# Nanobody designs against bacterial adenylate kinase

Target, bacterial adenylate kinase: MRDARIHVVGASSSGTTTLGGALAERLACLHLDTDTFFWEATDPPFTTKRPVEERIDLMEAQMAGRRSWVISGSLISWGDVFIPRFDLVVFLHVPPEVRLERLMRRERERYGAAIEPGGVMHEAHLAFIQWARGYDQAGFPGRSLERHRDWLANLTCPVLEIDGTPRLDESVERVLASAG

Starting nanobody, numbered sequentially along the chain: QVQLQESGGGLVQAGGSLRLSCAASGRTFSYYSMGWFRQAPGKEREFVAAIASITGGTKYVDSVKGRFTISRDNSKNTVYLEMNSLKPEDTAVYYCGASLLTSNGSGFLSLVEYWGQGTQVTVSS

The predicted pose of the binder on its target:
């Protein structure tokens, strides 16, 4: 069995976690989703950032002794220490309108009434949606297409870029063909 | 499945400019990262420039930075190399290459899946 150390990256709600999980299942290997390490385990979830050193330590502890794994999600600004380990990086791109629709649906599922007008998270929700709209804008701070482009361009491992694919199984097959 | 055809080569004096084009066949051109490579007589083929399929990120070998510009037009299934301030050492056969994968610099050469036939560029002093 071939060792595979794969990183799937893209904008929020571009489907990186879903693709990462499917790849790990097909490869019978560990799946590491960066949101699990980036955020403290709280209620509501995804609200308290974990210190960078803790994120790295937790990921390394799970990767220890493993020859294959799939990381899904962004490592920009904190996870460059992992770059030398990648065999393949996959950039997953989805049109902005599809991405934002998915994001809004996911926010509703996670937080319910709290994000509606009058809810305790309404203002935070609006700020997050506005932040996510900025991904495709030049000069946007944080996670942006421009920053992902720059980050990908400096990688020494192979990079596969996937745009607009409507089916998970098609994306999985394209990645596996490239990893082989 | 991908066929590549280069054009735009020729003879030019040092300091001059040329624009190379690489026309690709196939509706999946947008899936491919594209590159330009060159091979001088008696030397191995070397990486010149690359452009990523979706992000449009570009990379150049150091000797051409600031002088050459790679670009692509997915509506025309074409990748271009604008070559300015040409030097005699730029003399080579220039090849277009395509891959579903990309990488930094010389790593991209080993990933190329489809090659064009090449176009001669000759720079006289």
């Amino acid at each position: 069995m071939r060792d595979a150390r794969i990183h799937v990256v893209g904008a929020s709600s571009s489907g990186t976690t879903t693709l990462g999980g499917a790849l790990a299942e097909r490869l019978a290997c560990l799946h590491l989703d960066t949101d699990t390490f980036f955020w403290e385990a709280t209620d509501p979830p995804f609200t308290t950032k974990r210190p960078v050193e803790e994120r790295i330590d937790l990921m390394e502890a799970q990767m220890a002794g493993r020859r294959s794994w799939v990381i899904s999600g962004s490592l920009i600004s904190w996870g460059d220490v992992f770059i030398p380990r990648f065999d393949l990086v996959v950039f997953l791109h989805v049109p902005p309108e599809v991405r934002l629709e998915r994001l809004m649906r996911r926010e509703r599922e996670r937080y319910g009434a709290a994000i509606e007008p009058g809810g305790v998270m309404h203002e935070a929700h609006l700020a997050f949606i506005q932040w996510a709209r900025g991904y495709d804008q030049a000069g946007f701070p944080g996670r942006s297409l421009e920053r992902h482009r720059d980050w990908l361009a400096n990688l020494t491992c192979p990079v596969l870029e996937i745009d607009g694919t409507p089916r998970l199984d098609e994306s999985v097959e394209r990645v596996l063909a490239s990893a082989g | 499945q991908v066929q590549l055809q280069e054009s735009g080569g020729g003879l030019v004096q040092a300091g001059g400019s040329l624009r190379l084009s690489c026309a690709a066949s196939g509706r999946t051109f947008s899936y491919y990262s594209m590159g330009w490579f060159r091979q001088a007589p008696g030397k191995e083929r070397e990486f010149v420039a690359a452009i990523a399929s979706i992000t449009g990120g570009t990379k150049y070998v150091d000797s051409v930075k600031g002088r050459f510009t790679i670009s692509r037009d997915n509506s025309k299934n074409t990748v271009y190399l604008e070559m300015n301030s040409l030097k005699p050492e730029d003399t080579a056969v220039y090849y277009c290459g395509a891959s579903l994968l990309t990488s930094n610099g010389s790593g991209f050469l080993s990933l190329v899946e489809y090659w064009g036939q090449g176009t001669q560029v000759t720079v006289s002093s």

All structures and binding effects described here come from computation, not from experiment.

## Y31W + T102F

Y31W in CDR1 and T102F in CDR3 were together predicted to be beneficial. Binder Y31 had rested against target R174, whereas W31 found no stable partner. F102 kept the main-chain hydrogen bond between T102 and target V159 and traded packing against V159 for contact with A153, while binder N104 lost its contact with target T156. The ring may have covered more nonpolar surface, but neither mutation was tested alone. This design became the template, the best so far and the basis for further mutations.

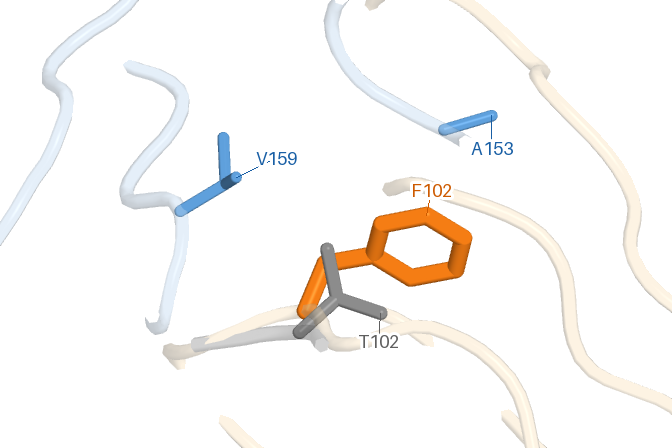
T102F beside target A153 and V159, with the old side chain in gray, the new one in orange and target residues in blue. The close-ups each come from a single predicted structure, whose polar contacts are dashed; a bond that most other predictions lack is treated as absent in the text.

## A52R + G57A

This CDR2 pair was predicted to be strongly deleterious. Binder A52 and G57 had only grazed target E161 and R149, respectively, and the new design could not be placed reliably on the target. Arginine might have been expected to pair with E161, but there were no dependable contacts to show what went wrong. The template was kept.

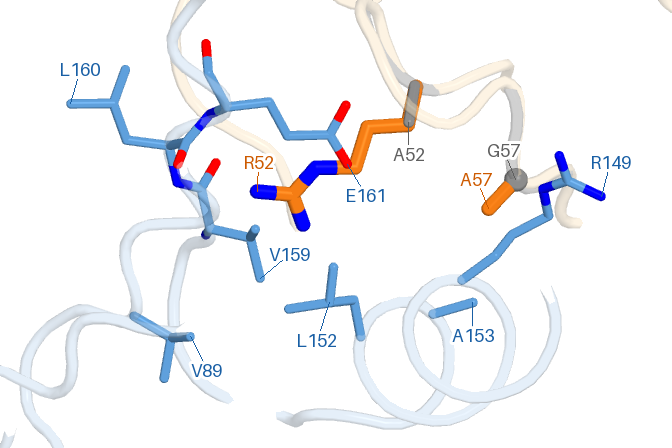
A52R + G57A laid onto the template's pose, near target R149, L152, V159 and E161.

## S53D + I54Y

The prediction for S53D + I54Y in CDR2 was strongly deleterious, and the template stayed. Binder I54 had lain against target H93, E161, I162 and D163, with a backbone hydrogen bond to E161, which S53 also brushed. The variant had no trustworthy binding mode. Aspartate may have repelled E161, or tyrosine may have been too large for the isoleucine's place.

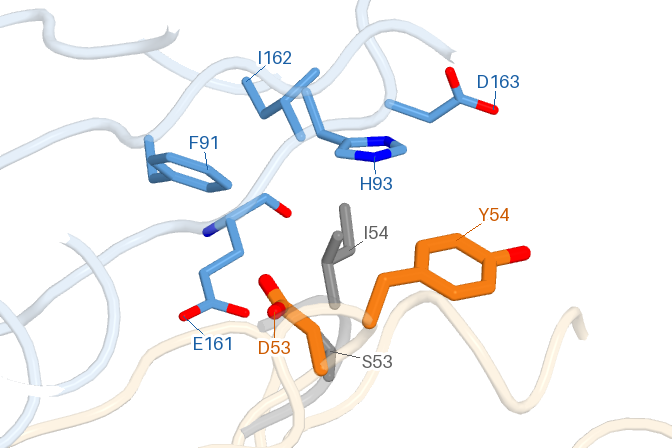
S53D + I54Y laid onto the template's pose, with target F91, H93, E161, I162 and D163.

## I54V + N104K

Combining I54V with N104K was predicted to be deleterious, so neither was kept. Binder V54 preserved the isoleucine's contacts and added target F91. In CDR3, N104 had hydrogen-bonded to the backbone of target L155, and K104 bonded to that of N154 instead. These modest shifts did not clearly explain the loss.

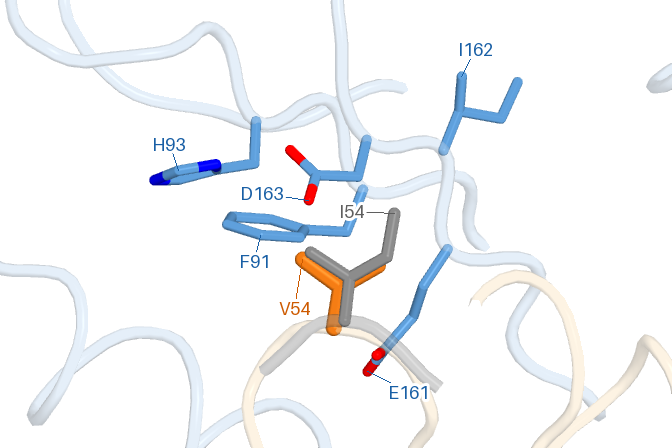
I54V among target F91, H93, E161, I162 and D163.

## N104Y

On its own, N104Y was predicted to be beneficial and entered the template. The binder gave up its hydrogen bond to the target L155 backbone, and the new ring settled against L152 and A153 on a target helix. Elsewhere, binder T55 lost packing against target R149, binder K59 its hydrogen bond to N154, and binder F102 its contact with A153. Covering the nonpolar helix surface apparently outweighed these losses in this template.

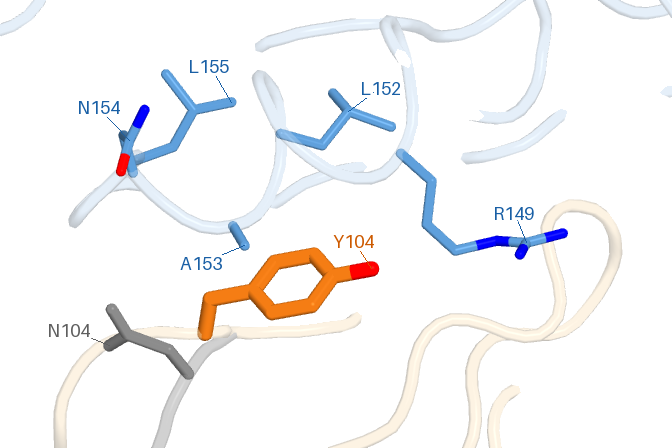
N104Y near target R149, L152, A153, N154 and L155.

## I54T + G57L + Y104G

These three mutations were predicted to be strongly deleterious and were not carried forward. They put a smaller, polar residue in binder I54's place by target H93 and I162, added bulk near target R149, and removed the ring that covered target L152 and A153. No credible complex emerged, and the loss could not be assigned to any one change.

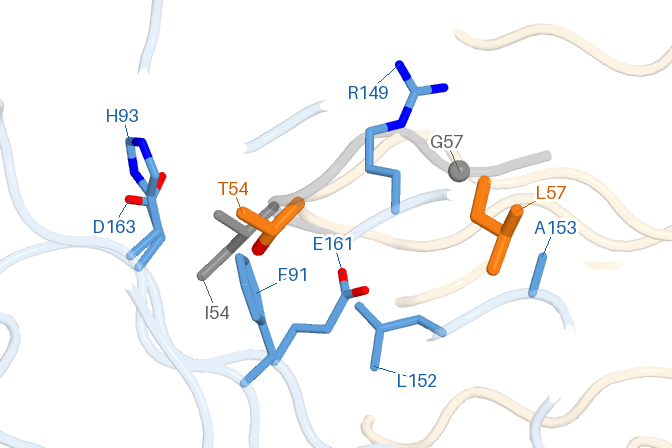
I54T + G57L with target F91, H93, R149, L152, A153, E161 and D163.

## I54Y + L100W

A strongly deleterious effect was predicted for I54Y + L100W, leaving the template unchanged. Binder L100 in CDR3 had made only glancing contact with target V159 and L160, while I54 had sat closely against H93 and E161 to D163. With both enlarged, the binder's position became uncertain. This second failure involving Y54 suggested a size limit there, although both came with another mutation.

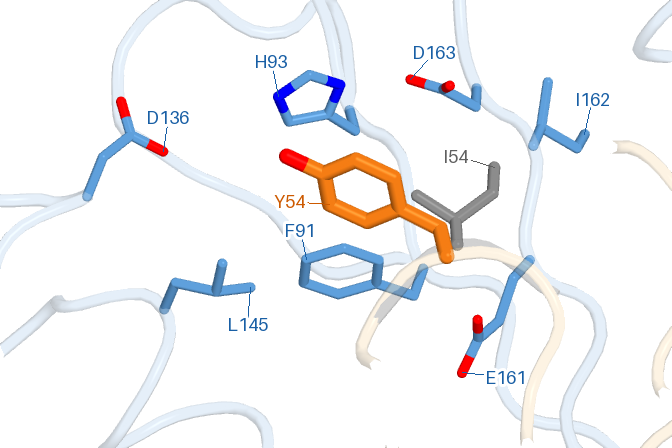
I54Y near target F91, H93, E161, I162 and D163.

## I54L + G105K

I54L + G105K was predicted to be beneficial and gave the next template. Binder L54 reproduced the isoleucine's contacts, including the backbone hydrogen bond to target E161. In CDR3, G105 had scarcely reached target L155 and T156, whereas K105 lay along N154, L155 and T156. Binder S53 also gained a hydrogen bond to target E161, and binder Y104 reached V159. Lysine's long chain plausibly added useful surface, though its share could not be separated from leucine's.

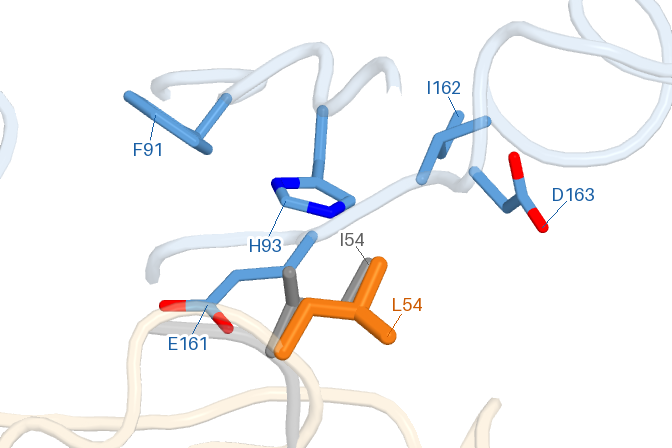
I54L among target F91, H93, E161, I162 and D163.

## A52M

The single mutation A52M was predicted to be deleterious and was set aside. Methionine reached target V159 and E161, where alanine had only skimmed E161. However, binder T55 lost its packing against E161 and binder Y104 lost V159. The longer side chain seemed to displace its neighbours from the same target residues.

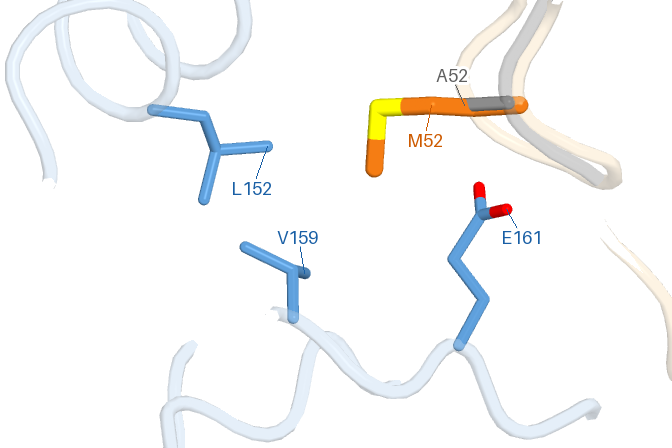
A52M beside target L152, V159 and E161.

## S53R + Y104V

Together, S53R and Y104V were predicted to be strongly deleterious, and the template stood. Binder S53 had hydrogen-bonded to target E161, and Y104 had covered target L152, A153 and V159. The variant yielded no dependable complex from which to read a cause. Placing a positive charge near E161 was evidently not enough in this combination.

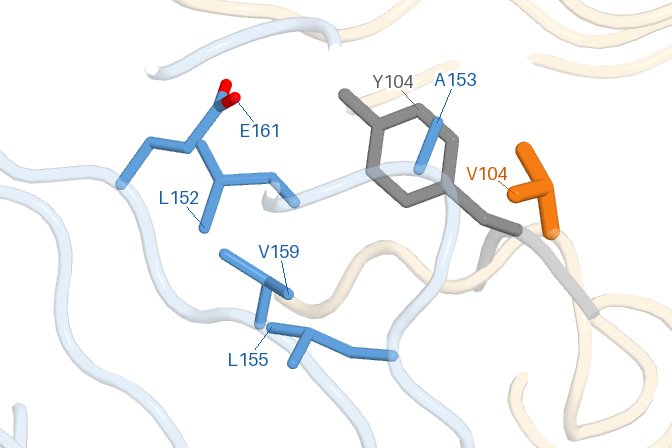
Y104V near target L152, A153, L155, V159 and E161.

## A52L + S53D

This pair was likewise predicted to be strongly deleterious and was dropped. Both binder positions had faced target E161, A52 loosely and S53 through hydrogen bonding, and the variant had no well-defined placement. As in the earlier S53D design, neighbouring carboxylates may have repelled each other, but L52 could also have contributed.

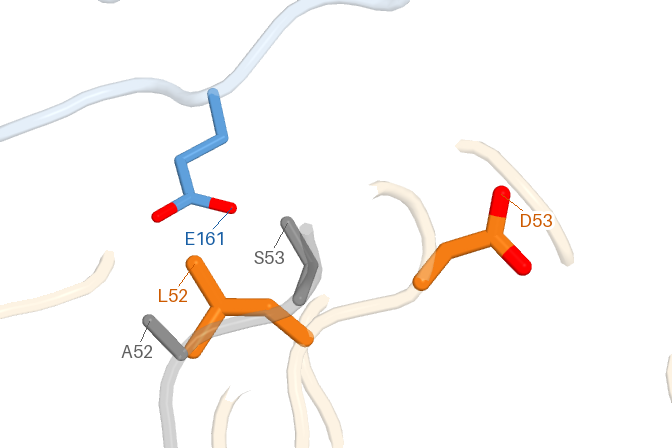
A52L + S53D beside target E161.

## A52M + T55V + L100R

The triple mutation was predicted to be beneficial and became the template. Binder M52 again met target V159 and E161, and binder Y104 again lost V159. V55 gave up threonine's side-chain hydrogen bond to target E161 but kept the backbone bonds to R149 and E161. It also retained packing against F91 and E161 and extended it to R149 and L152. R100, like leucine, only brushed target V159 and L160.

Because A52M alone had been predicted to be deleterious, the gain depended on at least one of its companions. Valine was a plausible source, since replacing a hydroxyl with a methyl would suit the nonpolar F91 and L152.

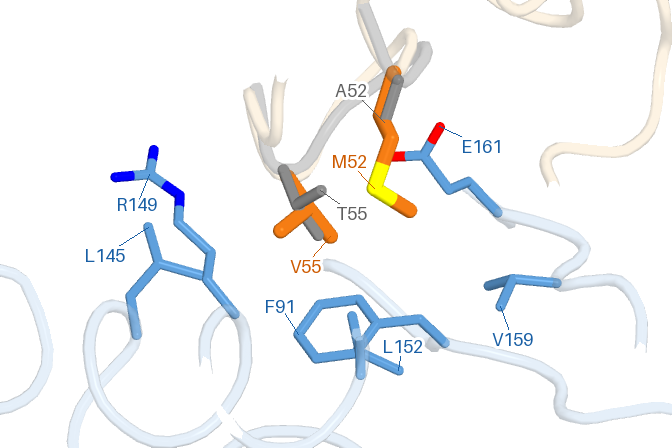
A52M + T55V with target F91, L145, R149, L152, V159 and E161.

## S33Y + K105N

S33Y in CDR1 with K105N was predicted to be strongly deleterious, so the template was retained. Binder S33 had lain at the edge of target E161, and K105 had run along target N154 to T156. No reliable binding arrangement remained. Crowding near E161 and the shorter reach of asparagine were both possible causes.

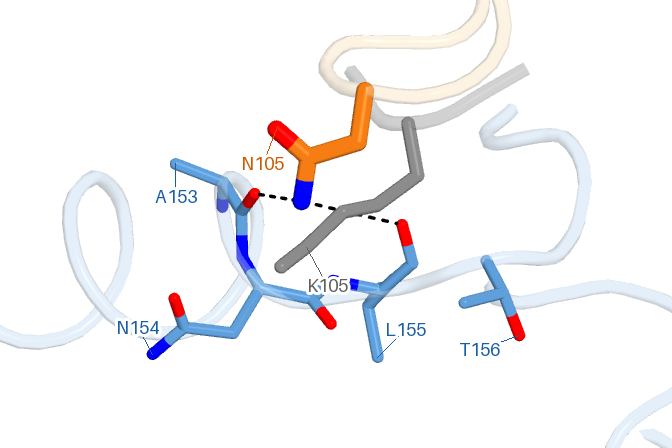
K105N near target A153, N154, L155 and T156.

## V55T + L101M

The effect of V55T + L101M was predicted to be strongly deleterious, and both were discarded. Binder T55 regained its side-chain hydrogen bond to target E161 and touched L145, but lost packing against R149 and L152, while binder M52 picked up L152. In CDR3, L101 had contacted target P158 and L160, whereas M101 kept only P158. The restored hydrogen bond apparently did not make up for poorer nonpolar packing at one or both positions.

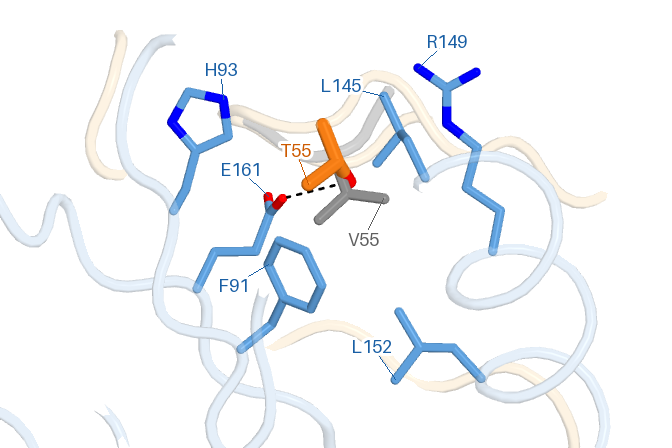
V55T among target F91, H93, L145, R149, L152 and E161.

## W31Y + Y104G

W31Y + Y104G was predicted to be neutral, and the template did not change. Binder W31 had by then come to rest against target R174, which Y31 only grazed. G104 lost the ring's contact with target L152 and nearly all contact with A153. Binder M52 shifted from target V159 to L152, V55 shifted from L152 to L145, K59 reached A153, and K105 lost L155. Neighbours may thus have covered the vacated helix surface, making Y104 dispensable in this setting.

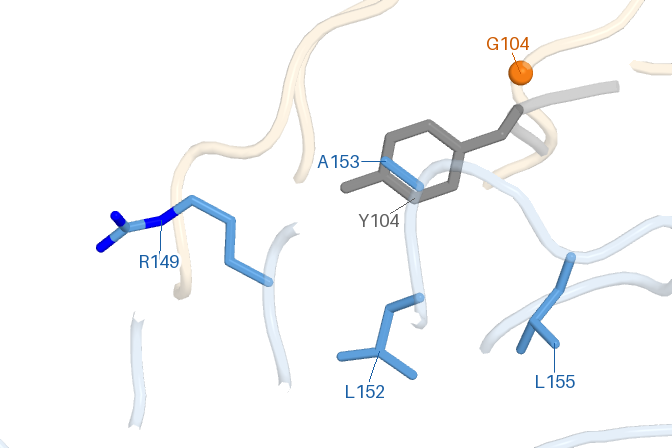
Y104G near target R149, L152, A153 and L155.

## S53G + L101D + Y104E

This combination was predicted to be strongly deleterious and was not adopted. It removed binder S53's hydroxyl beside target E161 and introduced carboxylates where L101 had met target P158 and L160 and where Y104 had met target L152 and A153. The complex could not be modelled with confidence. Burying charges against those nonpolar patches was a likely cost.

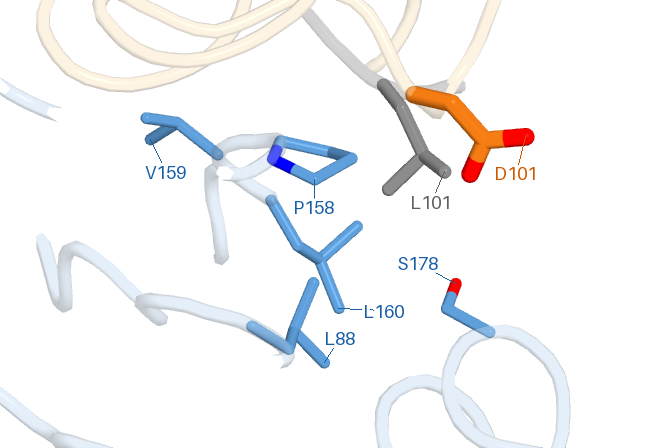
L101D laid onto the template's pose, near target L88, P158, V159, L160 and S178.

## S53Y + G57L

S53Y + G57L was predicted to be beneficial, and both were carried forward. Binder Y53 lost serine's side-chain hydrogen bond to target E161 but kept the backbone one. L57 lay against target R149, L152 and A153, where glycine had only skirted R149. Binder W31 moved from target R174 to H93, E161 and I162, while binder L54 gave up packing against E161 and I162.

Fuller coverage of the helix and the repositioned tryptophan may both have helped. G57L had earlier been part of a design predicted to be strongly deleterious, so its value probably depended on the surrounding residues.

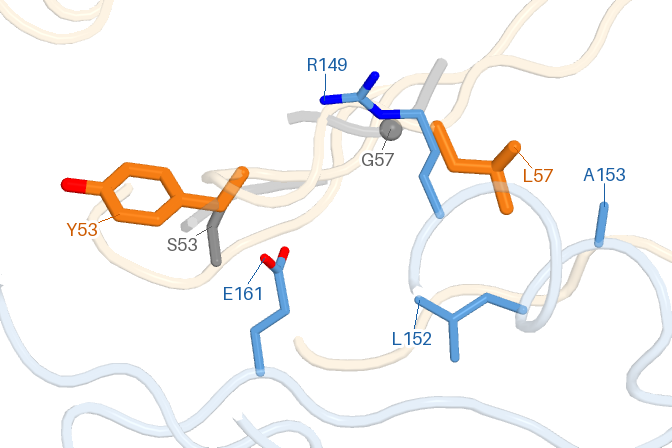
S53Y + G57L with target R149, L152, A153 and E161.

## Final design

The S53Y + G57L design was the best overall, with a confidently modelled interface and a large predicted improvement over the start. It carried Y31W + A52M + S53Y + I54L + T55V + G57L + L100R + T102F + N104Y + G105K.

Final sequence: QVQLQESGGGLVQAGGSLRLSCAASGRTFSWYSMGWFRQAPGKEREFVAAIMYLVGLTKYVDSVKGRFTISRDNSKNTVYLEMNSLKPEDTAVYYCGASRLFSYKSGFLSLVEYWGQGTQVTVSS

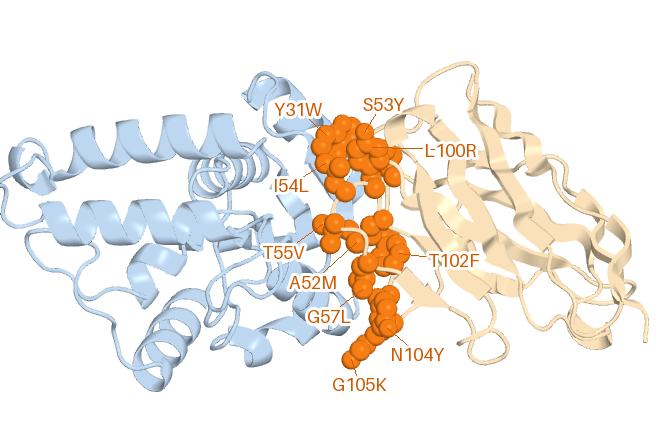
The whole final complex, with the target in pale blue, the binder in pale orange and side chains that differ from the start as orange spheres.

## What the target wants from a binder

The predictions favored a binder anchored by backbone hydrogen bonds and surrounded by nonpolar packing. Binder positions 53 to 55 bonded through their main chain to target E161, position 55 also to R149, and position 102 to the backbone of target V159. Side-chain hydrogen bonds to E161 from positions 53 and 55 proved dispensable.

In CDR2, the favored side chains were leucine at 54 against target H93, valine at 55 against F91, R149 and L152, and leucine at 57 on the R149 to A153 helix. Tyrosine was accommodated at 53, while methionine at 52 appeared in an improved design only with other changes. In CDR3, the predictions favored leucine at 101 over target P158 and L160, phenylalanine at 102, and lysine at 105 along N154 to T156. Binder R100 ended up bonded to the target E161 backbone, though close to the like charge of R174. W31 covered target H93 and E161 to D163, and Y104 touched A153, although an earlier template tolerated replacing both.

The predictions disfavored designs with acidic residues at binder positions 53, 101 or 104, arginine at 52 or 53, tyrosine at 33, or tyrosine or threonine at 54. These were all tested in combinations, so they are cautions rather than proven individual effects.